# Side-chain swaps in a minibinder against a VapC family toxin

The target was a type II toxin-antitoxin system VapC family toxin from Flavobacteriaceae: MNKLLLDSNIIIGVANGKFDISQIENTTLLVSEITRLEVFGYHKLRSQEEKLLEQFFKNIQCLPVSKTIINLAIEFRKQKSMSIGDAIIATIAINHKLPLSTANTKDFQHIEKLDLVNPLEI

The starting design was a 78-residue helical minibinder: SNMTVEEYEQLIRDLKAEKAEVRAEIDALRAKRAAGELSDDDRDELRLKQEVYGLIKLLIMLYRMQRRAQVREDARNQ

In silico complex, binder last:
């Protein structure tokens, strides 16, 4: 797997020791601005963690949330109840033709064009 | 990438040193827990240091991958 778009729960899971880091090691990693919001917008984020996450996000390609992405994400939310974040990250993955890494693939399985990778099920 | 292979290697060395320091802090707090001396503040600190340790590992992995990519790019441009 050459490129992989990370959901926020993968980044958090690696930090919390819930995943072995080797599960994402052999890929080119990407994130989205929505993932950045979810990670940094956490009210319990400590400064030591924030500094390390800033270095991580500074050194990884971060894909924007465009008007086109919003329009497509609206259509996904019309089809099934989805969080705003889930709809946006799924849309970014499809629009950029990237596999999406997430620990909870069932939230996305209704989306046919989405290539899902669960690092726990490798 | 806008960094050289040597710059990645230095960042990885620095992160490994920080990782070892955080590991020692975790071990000290675990020893306090085993002795029944872990305060509520110590418990919060242990949780924080464990998360910091995981994030340092994530950064080392990222820089190793970027270093590998830069090595390949340098070879193509030789």
């Amino acid at each position: 797997m050459n490129k992989l778009l990370l959901d926020s729960n993968i980044i958090i899971g690696v930090a919390n020791g819930k995943f072995d880091i080797s599960q994402i090691e052999n890929t080119t990693l990407l994130v989205s601005e929505i993932t950045r919001l979810e990670v940094f917008g956490y009210h319990k984020l400590r400064s030591q963690e924030e500094k390390l996450l800033e270095q991580f996000f500074k050194n990884i390609q971060c894909l924007p949330v465009s008007k086109t992405i919003i329009n497509l994400a609206i259509e996904f939310r019309k089809q099934k109840s989805m969080s705003i974040g889930d709809a946006i990250i799924a849309t970014i993955a499809i629009n950029h033709k990237l596999p999406l890494s997430t620990a909870n693939t069932k939230d996305f399985q209704h989306i046919e064009k989405l290539d899902l990778v669960n690092p726990l099920e490798i | 990438s806008n960094m050289t292979v040597e710059e990645y290697e230095q960042l990885i060395r620095d992160l490994k040193a920080e990782k070892a320091e955080v590991r020692a802090e975790i071990d000290a707090l675990r020893a306090k827990r085993a002795a029944g001396e872990l305060s509520d503040d110590d418990r919060d600190e242990l949780r924080l240091k464990q998360e910091v340790y995981g994030l340092i590992k994530l950064l080392i992995m990222l820089y190793r991958m970027q270093r590998r990519a830069q090595v390949r790019e340098d070879a193509r441009n030789q």

The site was mostly helical, with nonpolar target residues such as Ala15, Leu52, Leu53 and Phe56 bordered by Arg46, Glu49 and Asn59. The binder initially met it through its second helix. All structures and outcomes below were computed, so they are plausible predictions that no measurement has confirmed.

Mutant 1. With Leu55Lys in the binder, predicted affinity fell sharply. Leu55 had rested against target Ala15, Glu49, Leu52 and Leu53, whereas the mutant could not be placed reliably on the target. This mostly nonpolar patch probably accommodated a charge poorly.

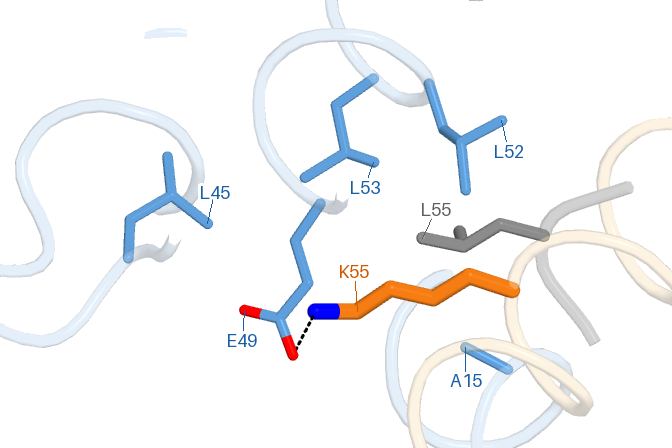
Leu55Lys is shown near target Ala15, Glu49, Leu52 and Leu53, with the old side chain gray, the new one orange and target residues blue. Here and below, any dashes link polar atoms that lie close in one sampled model; the text goes by what most predictions agree on, which may be fewer bonds.

Mutant 2. Glu18Asn, Lys49Ser, Gln50Glu and Leu55Gln together lowered predicted affinity steeply. Again no dependable binding position emerged. The first three residues had only grazed the target, making polar glutamine in place of the well-packed Leu55 the likeliest cause, though it was not tested alone.

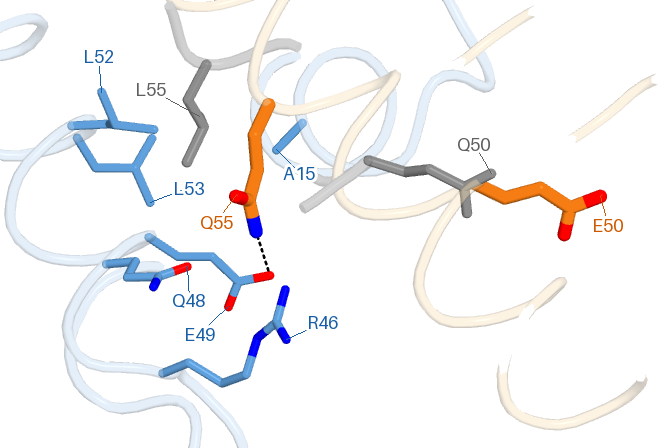
Leu55Gln and Gln50Glu are shown with target Ala15, Gln48, Glu49, Leu52 and Leu53.

Mutant 3. Leu62Met raised predicted affinity and became the best design so far. Like leucine, the more flexible methionine lay against target Phe56 and Asn59, but the binder shifted. Its Glu18 gained a hydrogen bond to target Gln48, and its Glu25 formed a salt bridge with Arg46 while approaching the like-charged Glu49. Binder Glu51 moved away from Glu49, and Leu48 left Arg46 and Glu49. The benefit may have come from this repositioning.

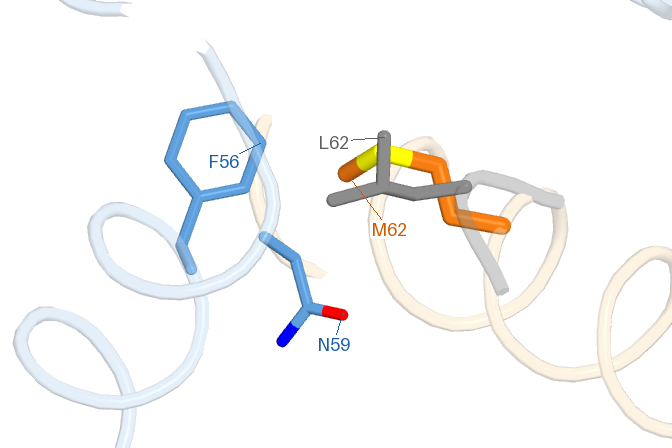
Leu62Met is shown beside target Phe56 and Asn59.

Mutant 4. Predicted affinity rose again with Leu48Phe, which was carried forward. In the shifted position, binder Leu48 had touched target Val39 and Tyr42. Phenylalanine kept both and also reached Leu45 and Glu49. The larger ring probably filled this largely hydrophobic recess better, outweighing the loss of the hydrogen bond from binder Glu18.

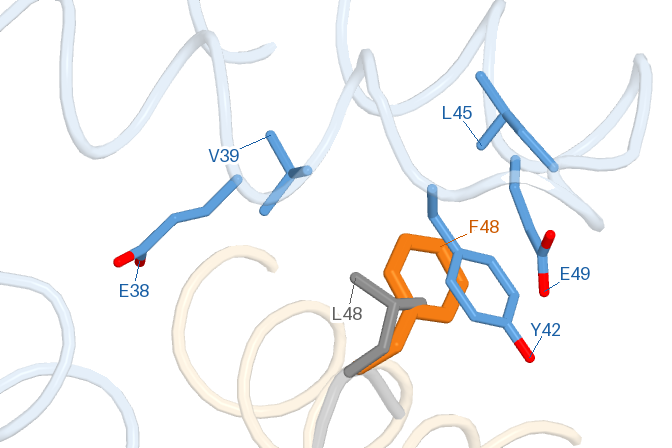
Leu48Phe is shown among target Val39, Tyr42, Leu45 and Glu49.

Mutant 5. Leu55Glu caused predicted affinity to fall. Glutamate lay against target Ile11 and Phe56, as leucine now did, and binder Gln50 lost its hydrogen bond to target Asn16. Shielding a carboxylate from water between nonpolar side chains was probably costly.

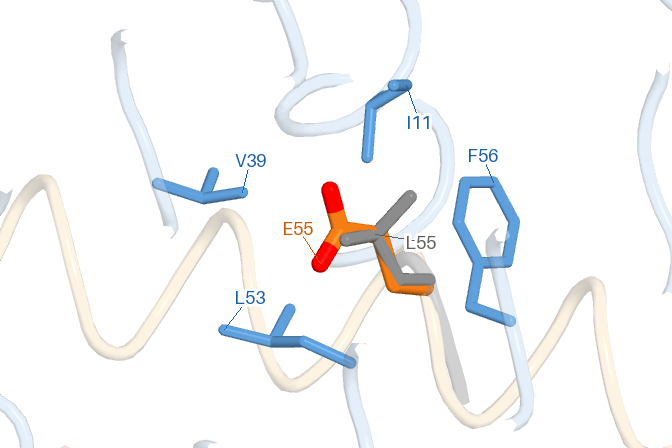
Leu55Glu is shown with target Ile11, Val39, Leu53 and Phe56.

Mutant 6. Tyr53Met left predicted affinity about the same and was not kept. Either side chain covered target Ala15, suggesting that the ring was dispensable. Elsewhere, hydrogen bonds to target Gln48 and the Ala15 backbone appeared, while those to Asn9 and Asn16 disappeared.

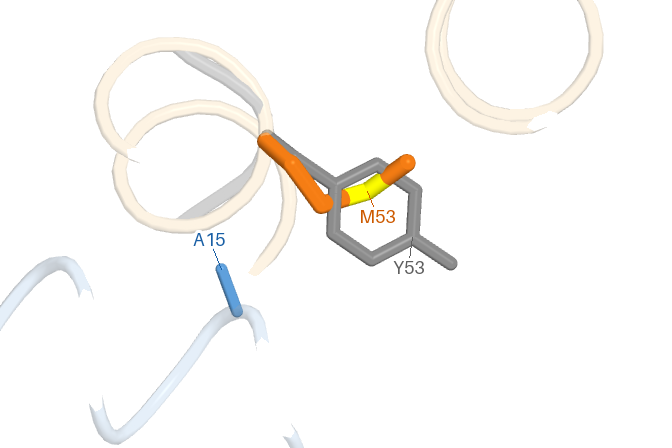
Tyr53Met is shown next to target Ala15.

Mutant 7. The combination of Leu15Phe, Glu45Phe, Arg47Gln and Lys49Phe brought a large fall in predicted affinity. Binder Arg47 had hydrogen-bonded to target Asn9 and leaned on Ile12, and Lys49 had formed a salt bridge with target Glu49. Neither replacement held a lasting contact, and the rings at 15 and 45 only brushed the target. The binder also moved, breaking its links from Glu25 to target Arg46 and from Arg30 to Asn16. No single swap could be blamed.

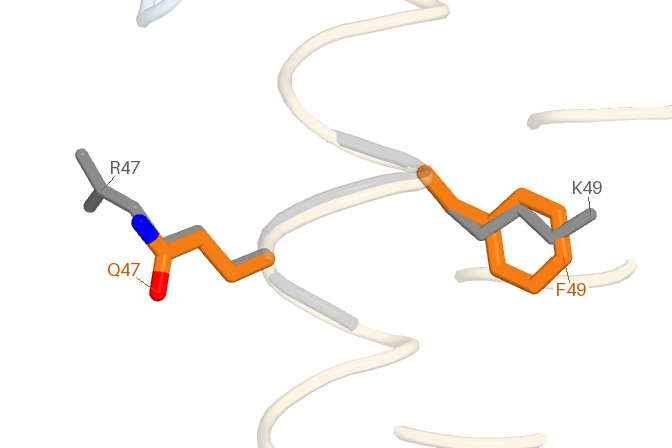
Arg47Gln and Lys49Phe are shown with the old binder overlaid on the new pose and no target residue near enough to draw.

Mutant 8. With Gln50Glu, Glu51Ile, Val52Leu and Leu55Ser, predicted affinity rose, and all four swaps entered the best design so far. Binder Glu51 had hydrogen-bonded to target Ser8 but sat near the like-charged Glu38. Isoleucine removed that pairing and fitted against Ser8, Ile12, Glu38 and Val39. Binder Leu52 reached target Glu49 and Leu53, where valine had made little contact. Glu50 stayed on target Ile12 but gave up the bond to Asn16, and the small, uncharged Ser55 retained Phe56 but not Ile11. Reduced repulsion and added nonpolar contact plausibly explained the gain, although no swap was isolated.

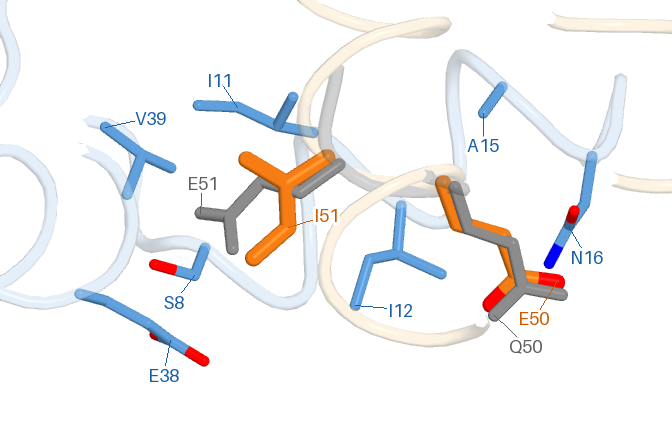
Glu51Ile and Gln50Glu are shown with target Ser8, Ile12, Asn16, Glu38 and Val39.

Mutant 9. Predicted affinity dropped sharply with Glu18Ser, Lys57Arg, Leu58His and Leu59Gln. Binder Ser18 lost the hydrogen bond to target Gln48, while Arg57 preserved lysine's bond to the Val14 backbone. His58 no longer touched Val14, and Gln59 gave up Asn59 while bonding to the backbone of target Leu52. Both still met target Phe56, but binder Met62 no longer did. Polar groups in place of the leucines around this ring may have driven the loss, though the swaps were not separated.

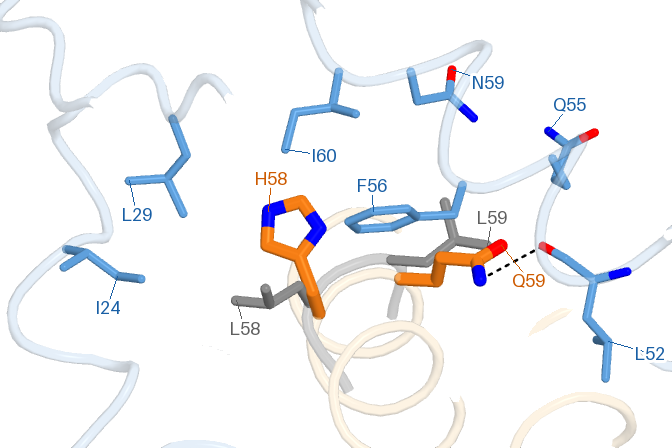
Leu59Gln and Leu58His are shown with target Leu52, Gln55, Phe56 and Asn59.

Mutant 10. Met61Leu produced no clear change in predicted affinity and was set aside. Binder Met61 had spanned target Ile21, Ile24 and Glu25. The shorter leucine missed Ile21, apparently at little cost.

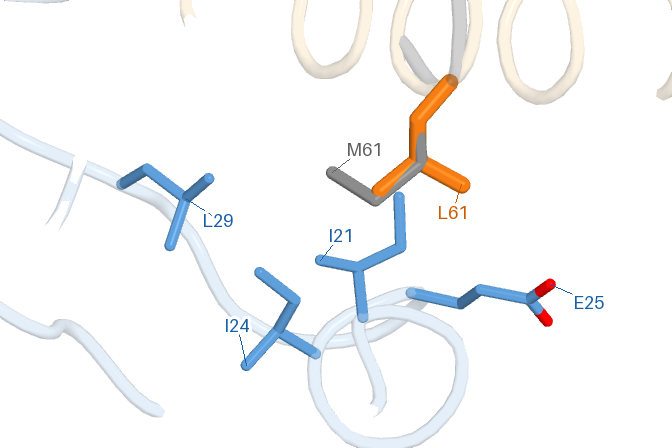
Met61Leu is shown beside target Ile21, Ile24 and Glu25.

Mutant 11. Predicted affinity held steady with Glu25Tyr, which was not adopted. The binder exchanged its salt bridge to target Arg46 for a hydrogen bond and shed a negative charge near Glu49. These effects may have offset each other.

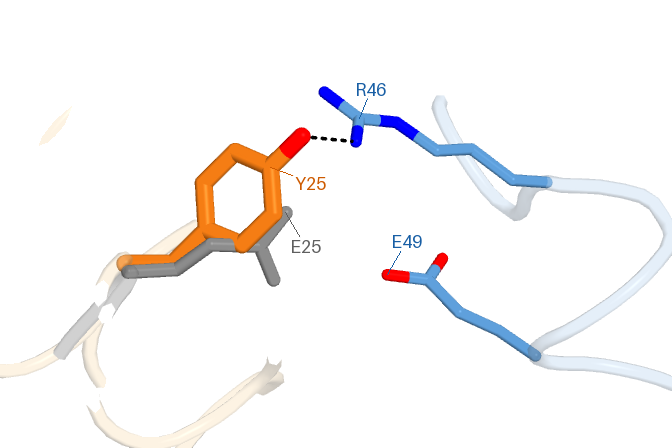
Glu25Tyr is shown near target Arg46 and Glu49.

Mutant 12. Met61His made little difference to predicted affinity, so methionine stayed. Histidine kept target Ile21 and Glu25 but lost Ile24, while binder Lys57 gained contact with Ile21. Position 61 thus seemed to tolerate varied shape and polarity.

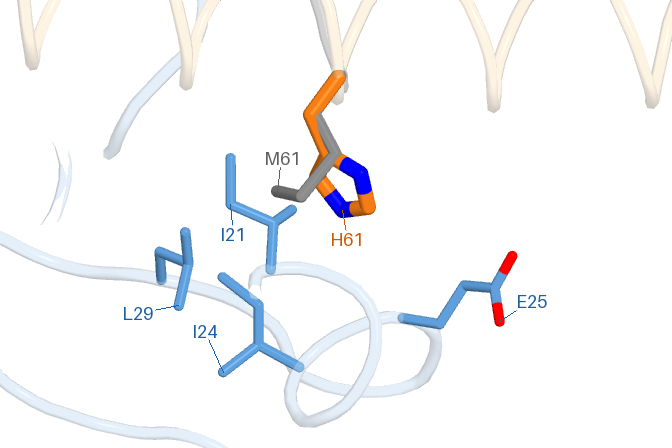
Met61His is shown with target Ile21, Ile24 and Glu25.

Mutant 13. Arg47Tyr, Glu50Ser, Gly54Asn and Gln66Gly together produced a steep fall in predicted affinity. Binder Tyr47 hydrogen-bonded to target Glu38 in place of arginine's salt bridge and lost Asn9 and Ile12, while Ser50 remained on Ile12. Gly66 forfeited the hydrogen bond to target Asn59. Asn54 pressed against Ile11 and Ile12, which glycine had left nearly or wholly untouched, and binder Ile51 lost Ser8 and Glu38. Crowding at 54 was one possible cause, but the individual effects were unresolved.

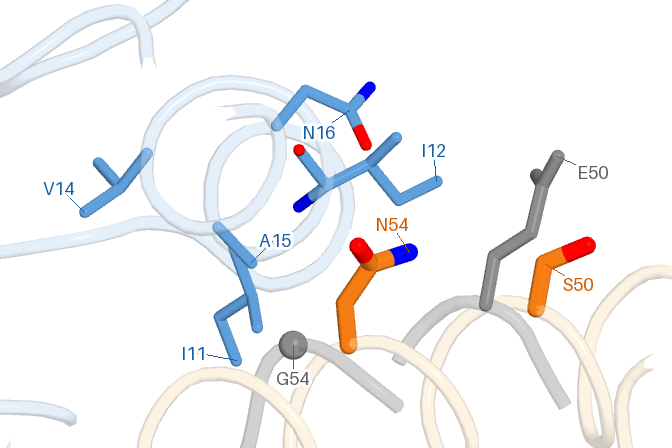
Gly54Asn and Glu50Ser are shown with target Ile11, Ile12, Val14 and Ala15.

Mutant 14. With Glu45Asp, predicted affinity was essentially unchanged, and glutamate was retained. The shorter side chain stayed against target Tyr42 and added a hydrogen bond to it, which may merely have replaced a bond to water.

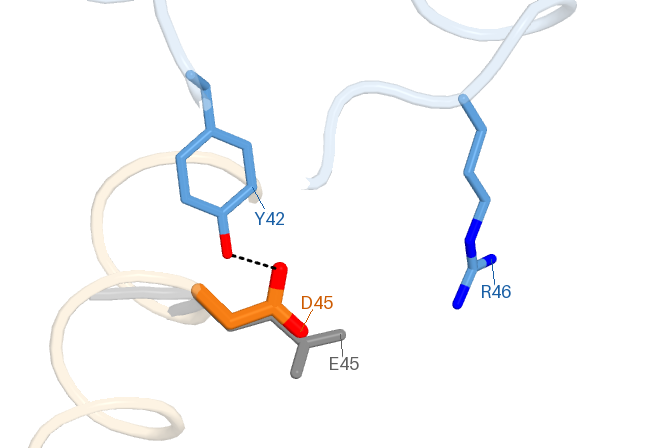
Glu45Asp is shown near target Tyr42 and Arg46.

Mutant 15. Asp44Glu left predicted affinity level and was not carried forward. The longer side chain settled against target Tyr42, which aspartate had only skimmed, but the added contact seemed to contribute little.

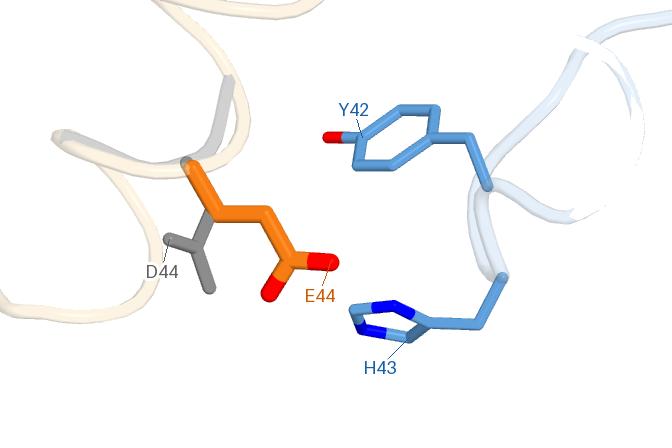
Asp44Glu is shown beside target Tyr42 and His43.

Mutant 16. Glu25Asp had no evident effect on predicted affinity and was passed over. Binder Asp25 lost the salt bridge to target Arg46 yet remained near Glu49. Together with the tyrosine result, this suggested that the bridge was worth little.

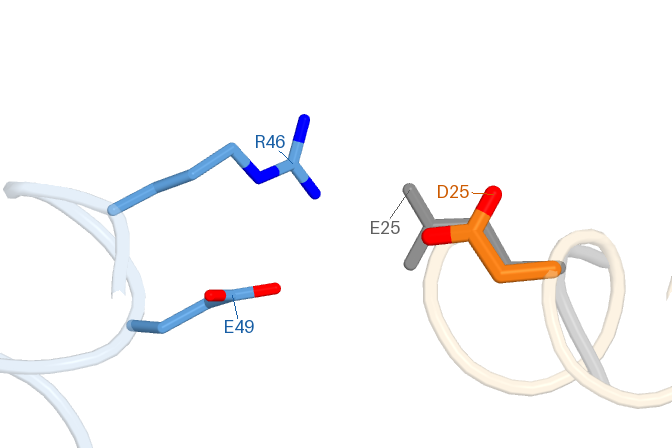
Glu25Asp is shown with target Arg46 and Glu49.

Mutant 17. Predicted affinity stayed about the same with Arg47Asn, and arginine was kept. Binder Asn47 hydrogen-bonded to target Glu38 in place of the salt bridge and lost Asn9 and Ile12. Losing arginine was therefore unlikely, by itself, to explain the falls in mutants 7 and 13.

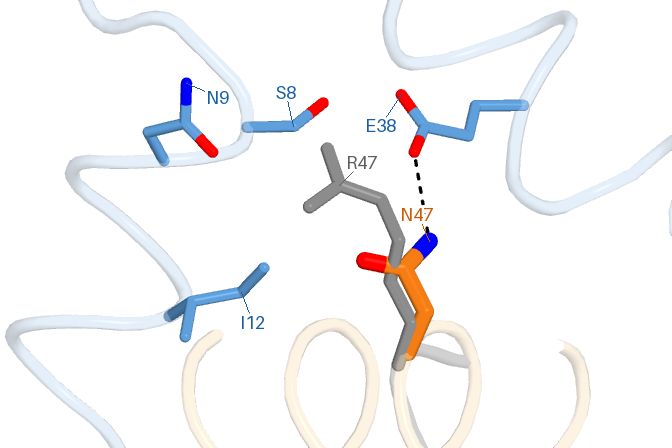
Arg47Asn is shown among target Ser8, Asn9, Ile12 and Glu38.

The best design overall was mutant 8, carrying Leu48Phe, Gln50Glu, Glu51Ile, Val52Leu, Leu55Ser and Leu62Met. Its interface was modelled with confidence, and its predicted affinity was far above that of the start.

Final sequence: SNMTVEEYEQLIRDLKAEKAEVRAEIDALRAKRAAGELSDDDRDELRFKEILYGSIKLLIMMYRMQRRAQVREDARNQ

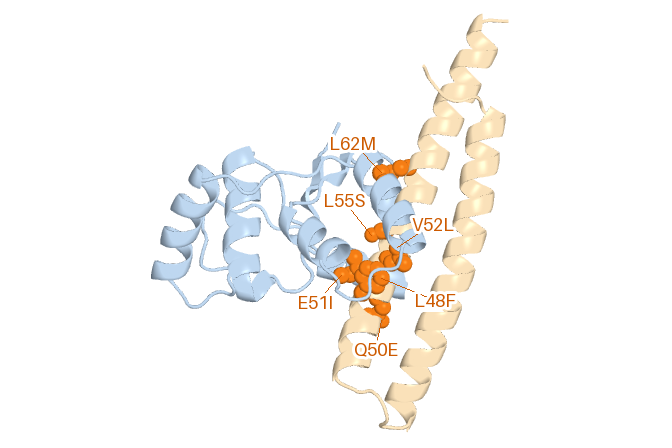
The final complex is shown with the target pale blue, the binder pale orange and side chains that differ from the start as orange spheres.

The predictions favored a largely nonpolar face on the binder's second helix. The best-supported choices were phenylalanine at 48, against target Val39, Tyr42, Leu45 and Leu53, and methionine at 62, against Phe56 and Asn59. Evidence from combined swaps also favored isoleucine at 51 beside target Glu38 and leucine at 52 against Leu53. More tentatively, it favored keeping leucines at 58 and 59 around target Phe56, glycine at 54 and glutamine at 66. Binder positions 25, 44, 45, 47, 53 and 61 tolerated the single swaps tested, and individual salt bridges or hydrogen bonds there mattered little. The predictions argued against a charge at 55, where leucine or, alongside neighboring swaps, serine was accommodated, and probably against an acidic side chain at 51 or polar ones at 58 and 59.